# Side-chain swaps in a nanobody against a Streptomyces sigma factor domain protein

The target is a Streptomyces protein containing an RNA polymerase sigma factor 70 region 4 type 2 domain.

Target sequence: MHYQDRYLRYTRARVADAALSRRLVEAALGSVATNWTGILASHCPVAEAWDILGSVIAQAVRTRAVAGRCTNLYRSLPPLQADVVVLRHRLCLSDEQAADLLGVEESVITSQLRMAHRTILRRQQDSQAPEGAAT

Starting nanobody, numbered sequentially along the chain: QVQLQESGGGLVQAGGSLRLSCAASGSSLSFYAVGWYRQAPGKEREQVAGINFWDDTYYADSVKGRFTISRDNDTVYLQMNSLKPEDTAVYYCAAGHWLSDPDSDDFDYWGQGTQVTVSS

Co-folded model of the target and the binder:
Amino acid sequence: MHYQDRYLRYTRARVADAALSRRLVEAALGSVATNWTGILASHCPVAEAWDILGSVIAQAVRTRAVAGRCTNLYRSLPPLQADVVVLRHRLCLSDEQAADLLGVEESVITSQLRMAHRTILRRQQDSQAPEGAAT
Amino acid sequence: QVQLQESGGGLVQAGGSLRLSCAASGSSLSFYAVGWYRQAPGKEREQVAGINFWDDTYYADSVKGRFTISRDNDTVYLQMNSLKPEDTAVYYCAAGHWLSDPDSDDFDYWGQGTQVTVSS
Repeated sequence: MHYQDRYLRYTRARVADAALSRRLVEAALGSVATNWTGILASHCPVAEAWDILGSVIAQAVRTRAVAGRCTNLYRSLPPLQADVVVLRHRLCLSDEQAADLLGVEESVITSQLRMAHRTILRRQQDSQAPEGAAT
Repeated sequence: QVQLQESGGGLVQAGGSLRLSCAASGSSLSFYAVGWYRQAPGKEREQVAGINFWDDTYYADSVKGRFTISRDNDTVYLQMNSLKPEDTAVYYCAAGHWLSDPDSDDFDYWGQGTQVTVSS
């Protein structure tokens, strides 16, 4: 399984600096290793590891330890939808590859992407009218 | 459908700075690729900067290190530092498909332009 390589590709899409991206992945993997027993006992260890990576990146961007990318996307969509957009469209992963990486079923990838596309298209087509409901 | 409005142009002495802004009427530019173009009298329009949906950027060689494109959710900016008389032009904002590259030449929506004049 090439999770570390895909973690790095994803982190580089979220963080402007390549060296800082590598440090964030190393920090996330270190946290996974420290909590390994609890992660293995969970219903989905892959999803727990993904949450750790997401938390490390989000904290670094929020505290300005790194300059973020795709901030408009993560500001506008729920985190899972934003992740799916990045994995499918920026990294060009298949539905299966994205599902494996996130620790979810392929049907989750498909449904989240459909909802994300609907939101993006709606926002692009609504020029003058306020929208009351997101998603 | 999208109406773009530039602002921030004006007269400035060489070596000075200006910040241009681009906003969509009643909407957000966060879901578009955006470019800044300029056209001086008697010259062809040229792209000076661009930013895509992923916040990747493009700069023309003539402005690298002096101009910075940025995005704040609803608004795209062009910070222009160390201005030269050669930068005198009408500056246009353009927007296109959210998956377009930052140096795309296929933008669908254009603003009316704002004049930037750099005096020596």

All structures and binding changes here are computed predictions, not laboratory measurements.

## Aspartate 55 to arginine

The binder's Asp55, in CDR2, hydrogen-bonds to the backbone of target Cys70. Does arginine confer improved recognition?

No, predicted recognition worsens sharply, and no reliable pose emerges. A long, positive side chain probably suits neither that bond nor the nearby target Arg69.

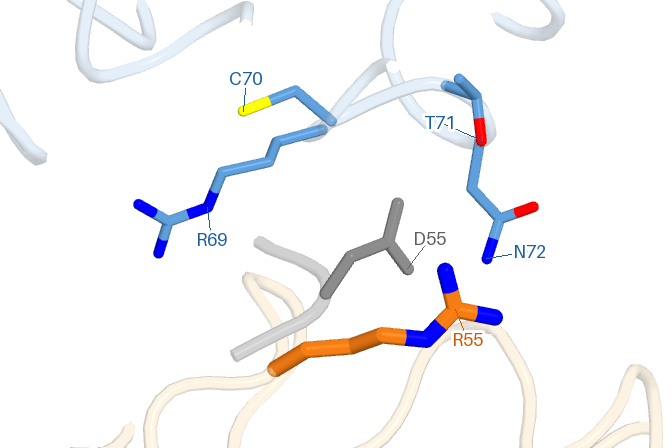
Aspartate 55 to arginine near target Arg69, Cys70, Thr71 and Asn72, with the old side chain gray, the new one orange and target residues blue. These views use one predicted model apiece and draw its polar contacts as dashes; a bond that most other predictions lack is treated as absent in the text.

## Phenylalanine 53 to leucine

Phe53, in CDR2, rests against target Leu73. Should I expect leucine to leave binding intact, or change it?

Change it, for the better, the prediction says, and this variant becomes the template for further swaps. Leucine keeps the Leu73 contact, though binder Phe31 stops packing against target Gln124. A smaller hydrophobic group may fit more easily.

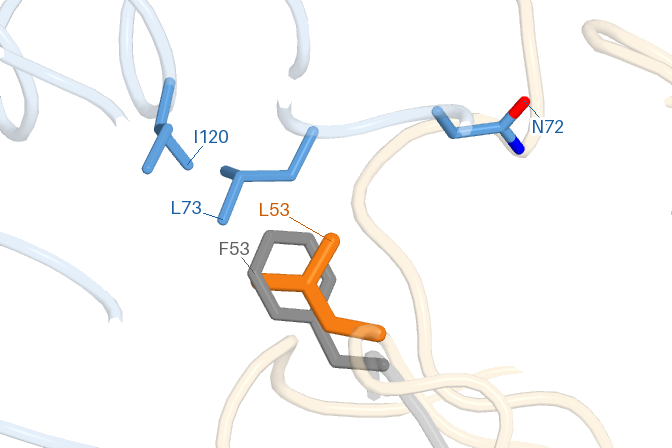
Phenylalanine 53 to leucine, with target Asn72, Leu73 and Ile120.

## Tryptophan 98 to histidine

Trp98, in CDR3, lies against the target's helical residues Val85, His89, His117 and Ile120. True or false: the histidine variant binds less tightly than the template.

True, it is predicted to bind far less tightly, with no dependable pose. The smaller, more polar ring probably cannot cover this patch.

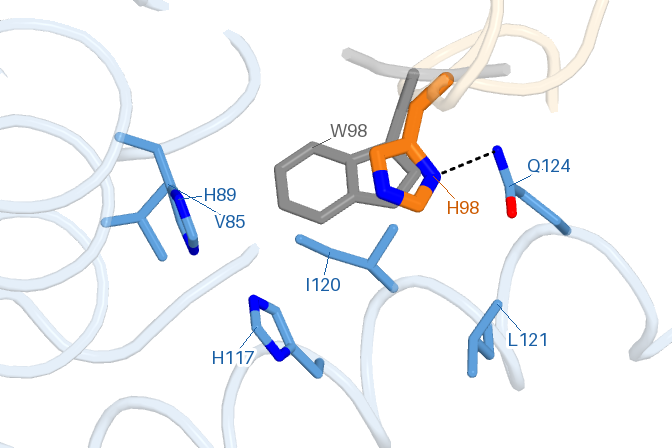
Tryptophan 98 to histidine among target Val85, His89, His117 and Ile120.

## Aspartate 55 to serine

In the template, Asp55 hydrogen-bonds to target Cys70's backbone and, through its own backbone, to target Arg69. Does serine push affinity up or down?

Far down, by prediction, leaving the pose uncertain. Since a small polar residue fares as poorly as arginine, the carboxylate itself seems to matter.

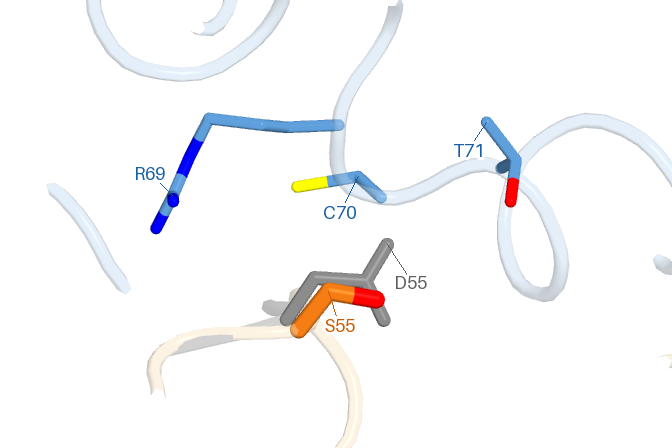
Aspartate 55 to serine, overlaid on the template's pose, by target Arg69, Cys70 and Thr71.

## Tryptophan 54 to lysine, aspartate 56 to glutamate

In CDR2, Trp54 contacts target Arg69, Cys70, Leu73, Val85, Val86, His89 and Arg90, while Asp56 forms salt bridges with both arginines. Do lysine and glutamate improve recognition?

No, modelled recognition is much worse, and no trustworthy pose is found. Trading a broad ring for a positive charge near arginines is the likelier cause, though the swaps are not separated.

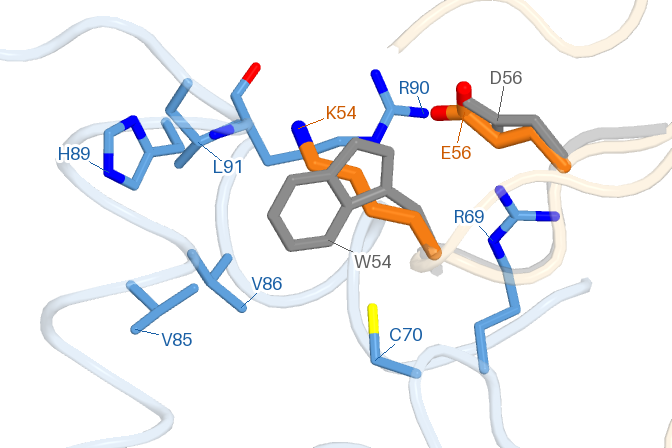
Tryptophan 54 to lysine and aspartate 56 to glutamate, overlaid on the template's pose, near target Arg69, Val85, His89 and Arg90.

## Leucine 53 to valine, aspartate 108 to arginine

Leu53 sits against target Leu73; Asp108, in CDR3, has no lasting target contact. Will valine and arginine leave binding intact, or change it?

Predicted binding changes for the better, and both swaps enter the template. Val53 only grazes target Cys70, Arg108 makes no stable contact, and framework Asp74 gains a salt bridge to target Arg123. That bridge may help, but neither swap alone can be credited.

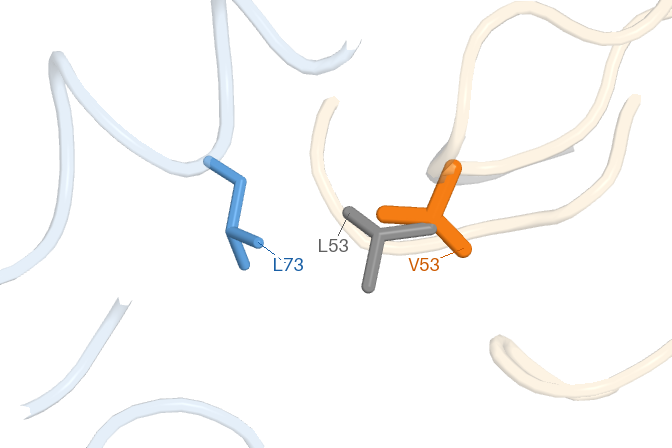
Leucine 53 to valine beside target Leu73.

## Serine 30 to asparagine, valine 53 to alanine

Ser30, in CDR1, brushes target Asn72, Ser76 and Arg123, and Val53 skims target Cys70. True or false: the variant with asparagine and alanine binds less tightly.

True, its computed binding is weaker. Asn30 hydrogen-bonds to target Ser76, and binder Asp55 to target Thr71, while Ala53 makes only faint contact. Binder Phe31, Trp54 and Asp74 lose interactions with target Gln124, Val86 and Arg123, respectively. These losses may outweigh the gains.

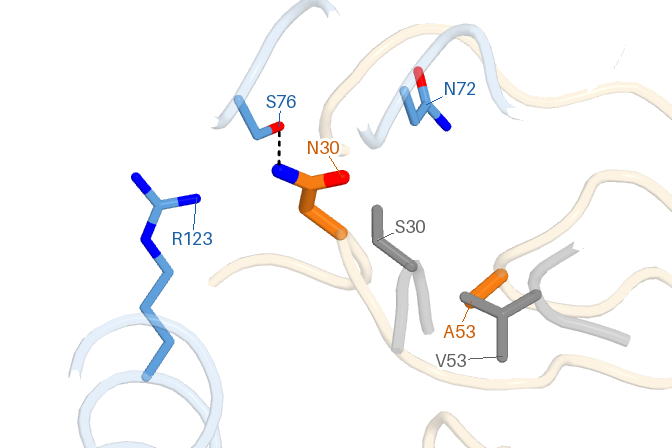
Serine 30 to asparagine and valine 53 to alanine, with target Asn72, Ser76 and Arg123.

## Leucine 99 to aspartate

Leu99, in CDR3, leans on target His89. Which way does aspartate push affinity?

Steeply down, as modelled. Asp99 hardly reaches His89, and binder Asp74 loses its bridge to target Arg123. The histidine ring apparently favors nonpolar cover over a short acid.

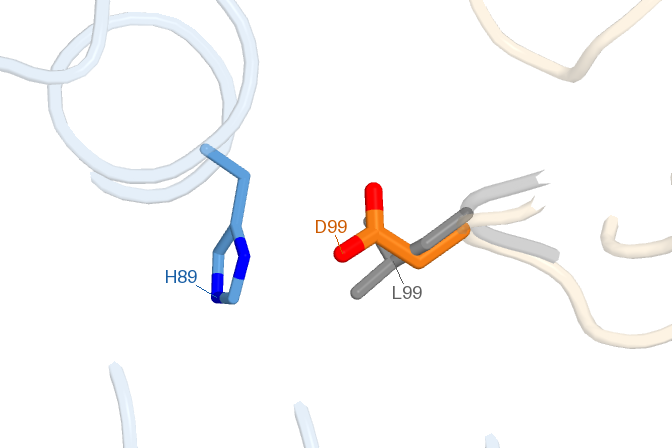
Leucine 99 to aspartate beside target His89.

## Glycine 26 to leucine

Gly26, in CDR1, lightly touches target Asp126 and Ser127. Does leucine improve recognition?

No; predicted recognition is essentially unaffected, and the template stays. Leu26 also brushes target Ala129, but such glancing contacts probably bury little surface.

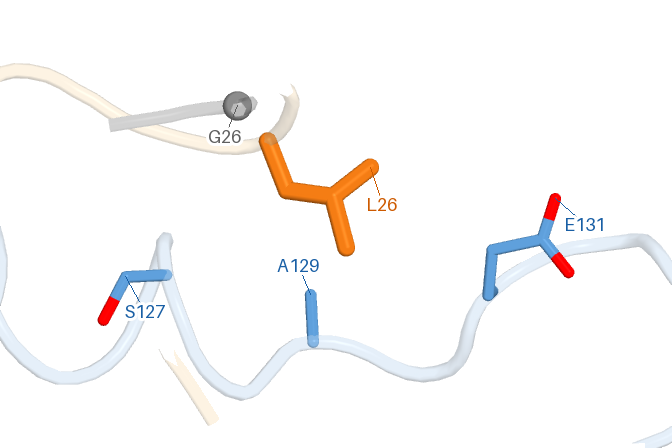
Glycine 26 to leucine near target Ser127, Ala129 and Glu131.

## Serine 27 to arginine, aspartate 56 to tyrosine

Ser27, in CDR1, grazes target Arg123, Asp126 and Ser127; Asp56 pairs with target Arg69 and Arg90. Should I expect arginine and tyrosine to alter binding?

Yes, predicted binding changes for the worse. Arg27 meets target Gln125, and Tyr56 packs against and hydrogen-bonds to both target arginines. Binder Phe31 regains packing on target Gln124, while framework Asn73 loses a backbone bond to target Asn72. The missing salt bridges are a plausible, unisolated cause.

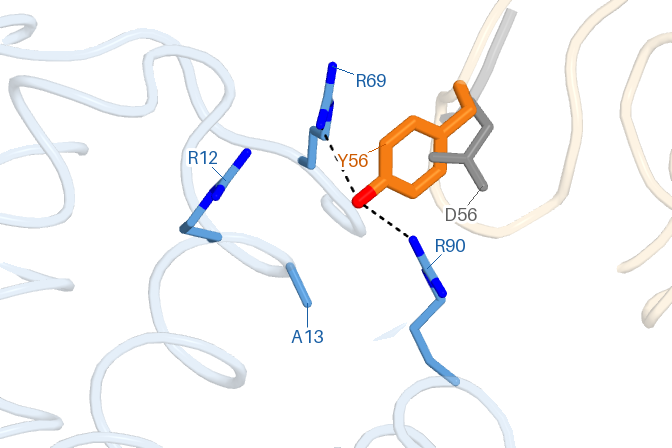
Aspartate 56 to tyrosine near target Arg69 and Arg90.

## Serine 30 to glutamate

Ser30 has only light contact with target Asn72, Ser76 and Arg123. True or false: the glutamate variant binds less tightly.

False; it is predicted to bind more tightly and becomes the template. Glu30 forms a salt bridge with Arg123, hydrogen-bonds to Ser76, and engages Asn72 through packing and a backbone bond. Binder Val53 settles against target Leu73. Framework Arg71 and Asn73 lose contacts with target Asn72, and Asp74 gives up its bridge. Glutamate's reach and charge likely more than compensate.

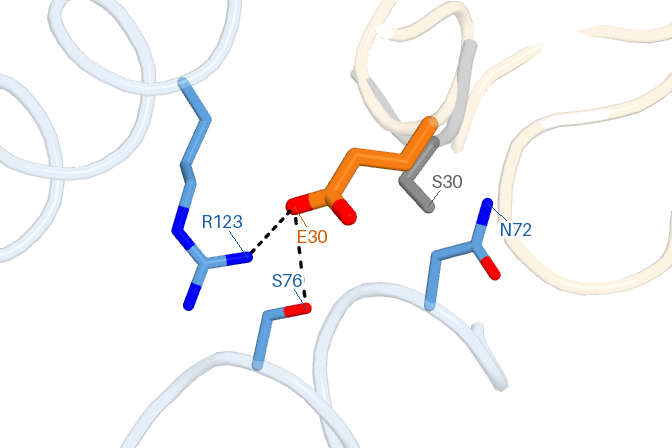
Serine 30 to glutamate among target Asn72, Ser76 and Arg123.

## Phenylalanine 31 to tyrosine

Phe31, in CDR1, nestles against target Leu73, Ser76, Ile120 and Arg123, its backbone bonded to target Gln124. Does tyrosine send affinity up or down?

Down, in the prediction. Tyr31 keeps most contacts, packs against Gln124 and hydrogen-bonds to Ser76, while framework Asn73 regains its bond to target Asn72. The contacts do not explain the decline; burying a hydroxyl may be costly.

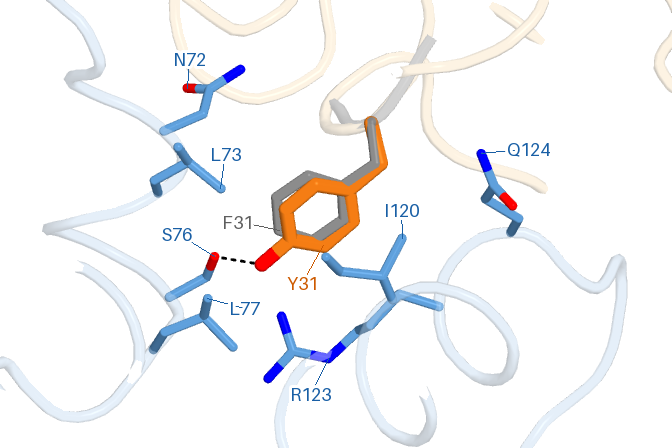
Phenylalanine 31 to tyrosine among target Leu73, Ser76, Ile120, Arg123 and Gln124.

## Serine 28 to asparagine, aspartate 55 to phenylalanine

Ser28, in CDR1, skims target Arg123. Asp55 now rests on target Arg69 and hydrogen-bonds to target Cys70 and Thr71. Do asparagine and phenylalanine improve recognition?

No, computed recognition worsens greatly. Asn28 has no steady contact, and Phe55 merely brushes Cys70. Losing aspartate's bonds fits the earlier results at 55, though Asn28 may contribute.

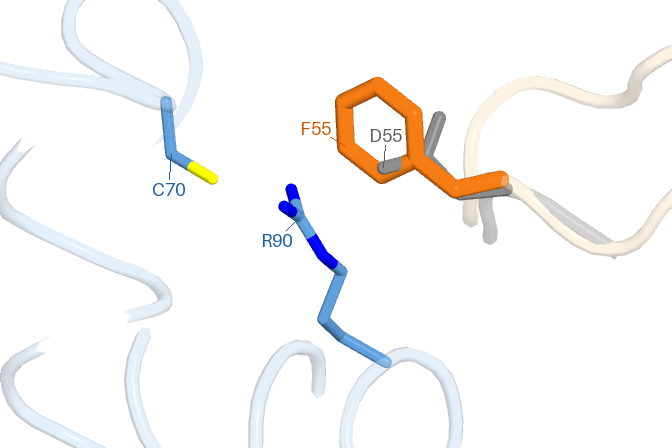
Aspartate 55 to phenylalanine near target Cys70 and Arg90, with the template overlaid on the variant's pose.

## Serine 27 to threonine, aspartate 56 to glutamate

Ser27 now grazes target Gln124 and Gln125, while Asp56 bridges target Arg69 and Arg90. Will threonine and glutamate leave binding intact, or change it?

Leave it about intact, by prediction, and neither is adopted. Thr27 stays peripheral, and Glu56 keeps only the Arg90 bridge. Retaining an acid seems sufficient, which further implicates Lys54 in the earlier paired swap.

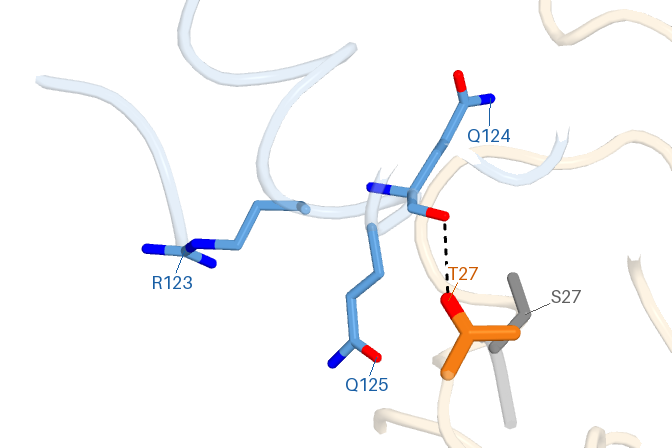
Serine 27 to threonine near target Arg123, Gln124 and Gln125.

## Serine 28 to alanine

Ser28 makes only a glancing contact with target Arg123. True or false: the alanine variant binds less tightly.

True, modelled binding weakens. Ala28 has no lasting contact, and binder Val53 loses its packing on target Leu73. Serine may help position CDR1 indirectly.

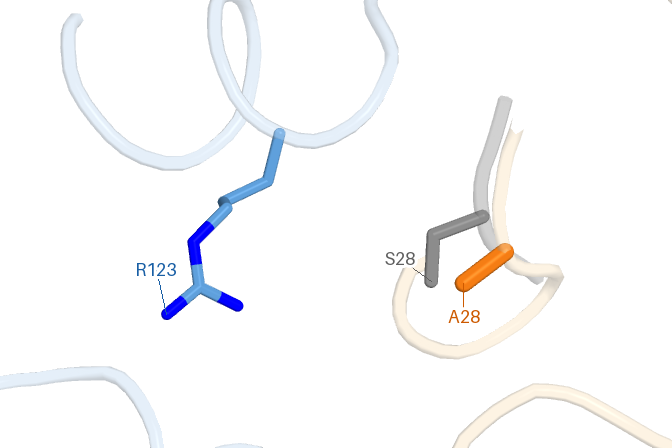
Serine 28 to alanine near target Arg123.

## Serine 28 to proline

What about proline for the same serine, at the edge of target Arg123: does affinity go up or down?

Predicted affinity goes down. Pro28 makes no stable contact, although binder Ser27 now packs against target Ser127. Like alanine, proline lacks a hydroxyl that might support the loop, but the contacts leave the cause unclear.

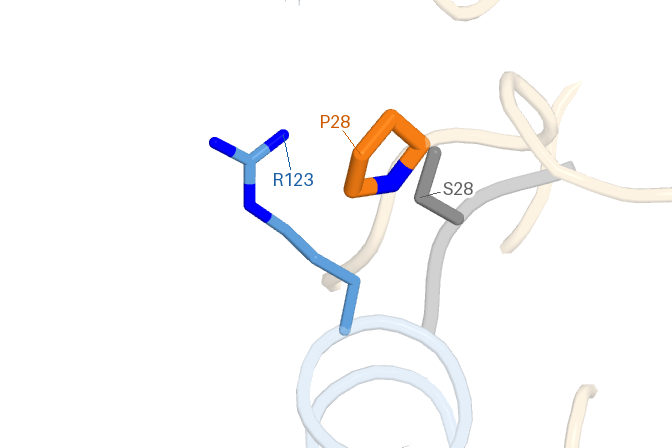
Serine 28 to proline near target Arg123.

## Tyrosine 32 to phenylalanine

Tyr32, in CDR1, lies against target Gln124. Does phenylalanine confer improved recognition?

No; expected recognition is about the same, and tyrosine stays. Phe32 keeps the contact, suggesting that the hydroxyl adds little.

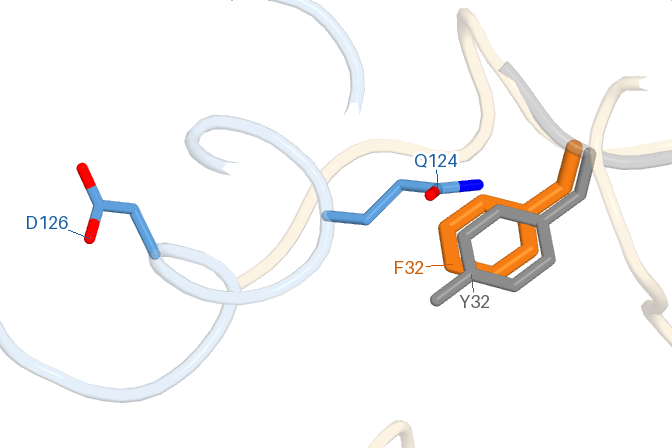
Tyrosine 32 to phenylalanine with target Gln124 and Asp126.

## Glutamate 30 to aspartate, tryptophan 98 to leucine

Glu30 engages target Asn72, Ser76 and Arg123; Trp98 covers target Val85, His89, His117 and Ile120. Should I expect aspartate and leucine to change binding?

Yes, much for the worse, as predicted. Asp30 loses Asn72 but keeps its other partners and adds a bridge to target Arg75. Leu98 retains only Ile120, and binder Leu99 slips off His89, despite some new packing elsewhere. Losing tryptophan probably dominates, echoing the histidine variant, though the swaps come together.

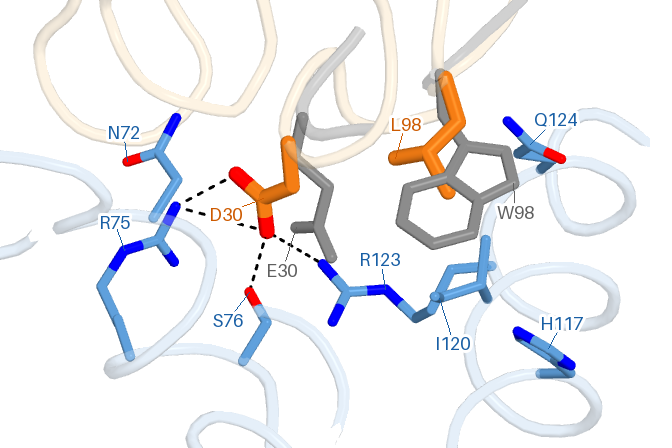
Glutamate 30 to aspartate and tryptophan 98 to leucine, with target Arg75, Ser76, His117, Ile120 and Arg123.

## What does this target want from a binder?

The best design carries serine 30 to glutamate, phenylalanine 53 to valine and aspartate 108 to arginine. It is predicted to bind far better than the start, with a confidently modelled interface.

Its sequence: QVQLQESGGGLVQAGGSLRLSCAASGSSLEFYAVGWYRQAPGKEREQVAGINVWDDTYYADSVKGRFTISRDNDTVYLQMNSLKPEDTAVYYCAAGHWLSDPDSDDFRYWGQGTQVTVSS

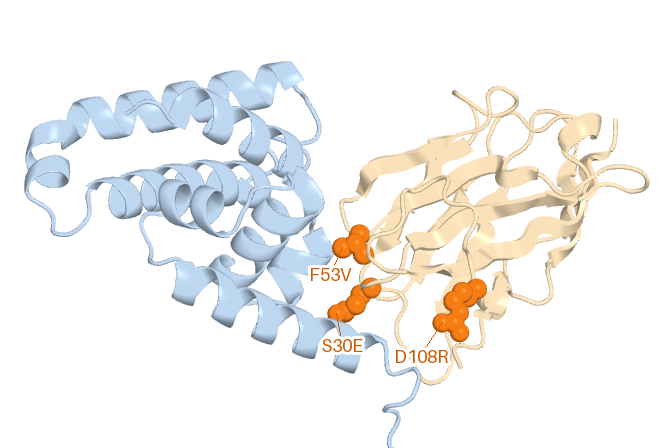
The final complex, with the target pale blue, the binder pale orange and the changed side chains as orange spheres.

The predictions favor broad aromatic residues on the target's helices: binder Trp54 and Trp98 around target Val85 and His89, and binder Phe31 against target Leu73 and Ile120. Binder Leu99 adds nonpolar cover on His89, and a modest hydrophobic side chain at binder position 53 suits Leu73.

They also favor well-placed acids: binder Asp55 bonding to target Cys70 and Thr71, aspartate or glutamate at 56 facing target Arg90, and binder Glu30 reaching target Ser76 and Arg123.

Binder positions 26, 27 and 32 appear to tolerate the swaps to leucine, threonine and phenylalanine, respectively, and Arg108's own contribution is unknown. The predictions argue against replacing the binder's Ser28, Asp55 or either interface tryptophan, adding a hydroxyl to Phe31, or putting an acid at 99.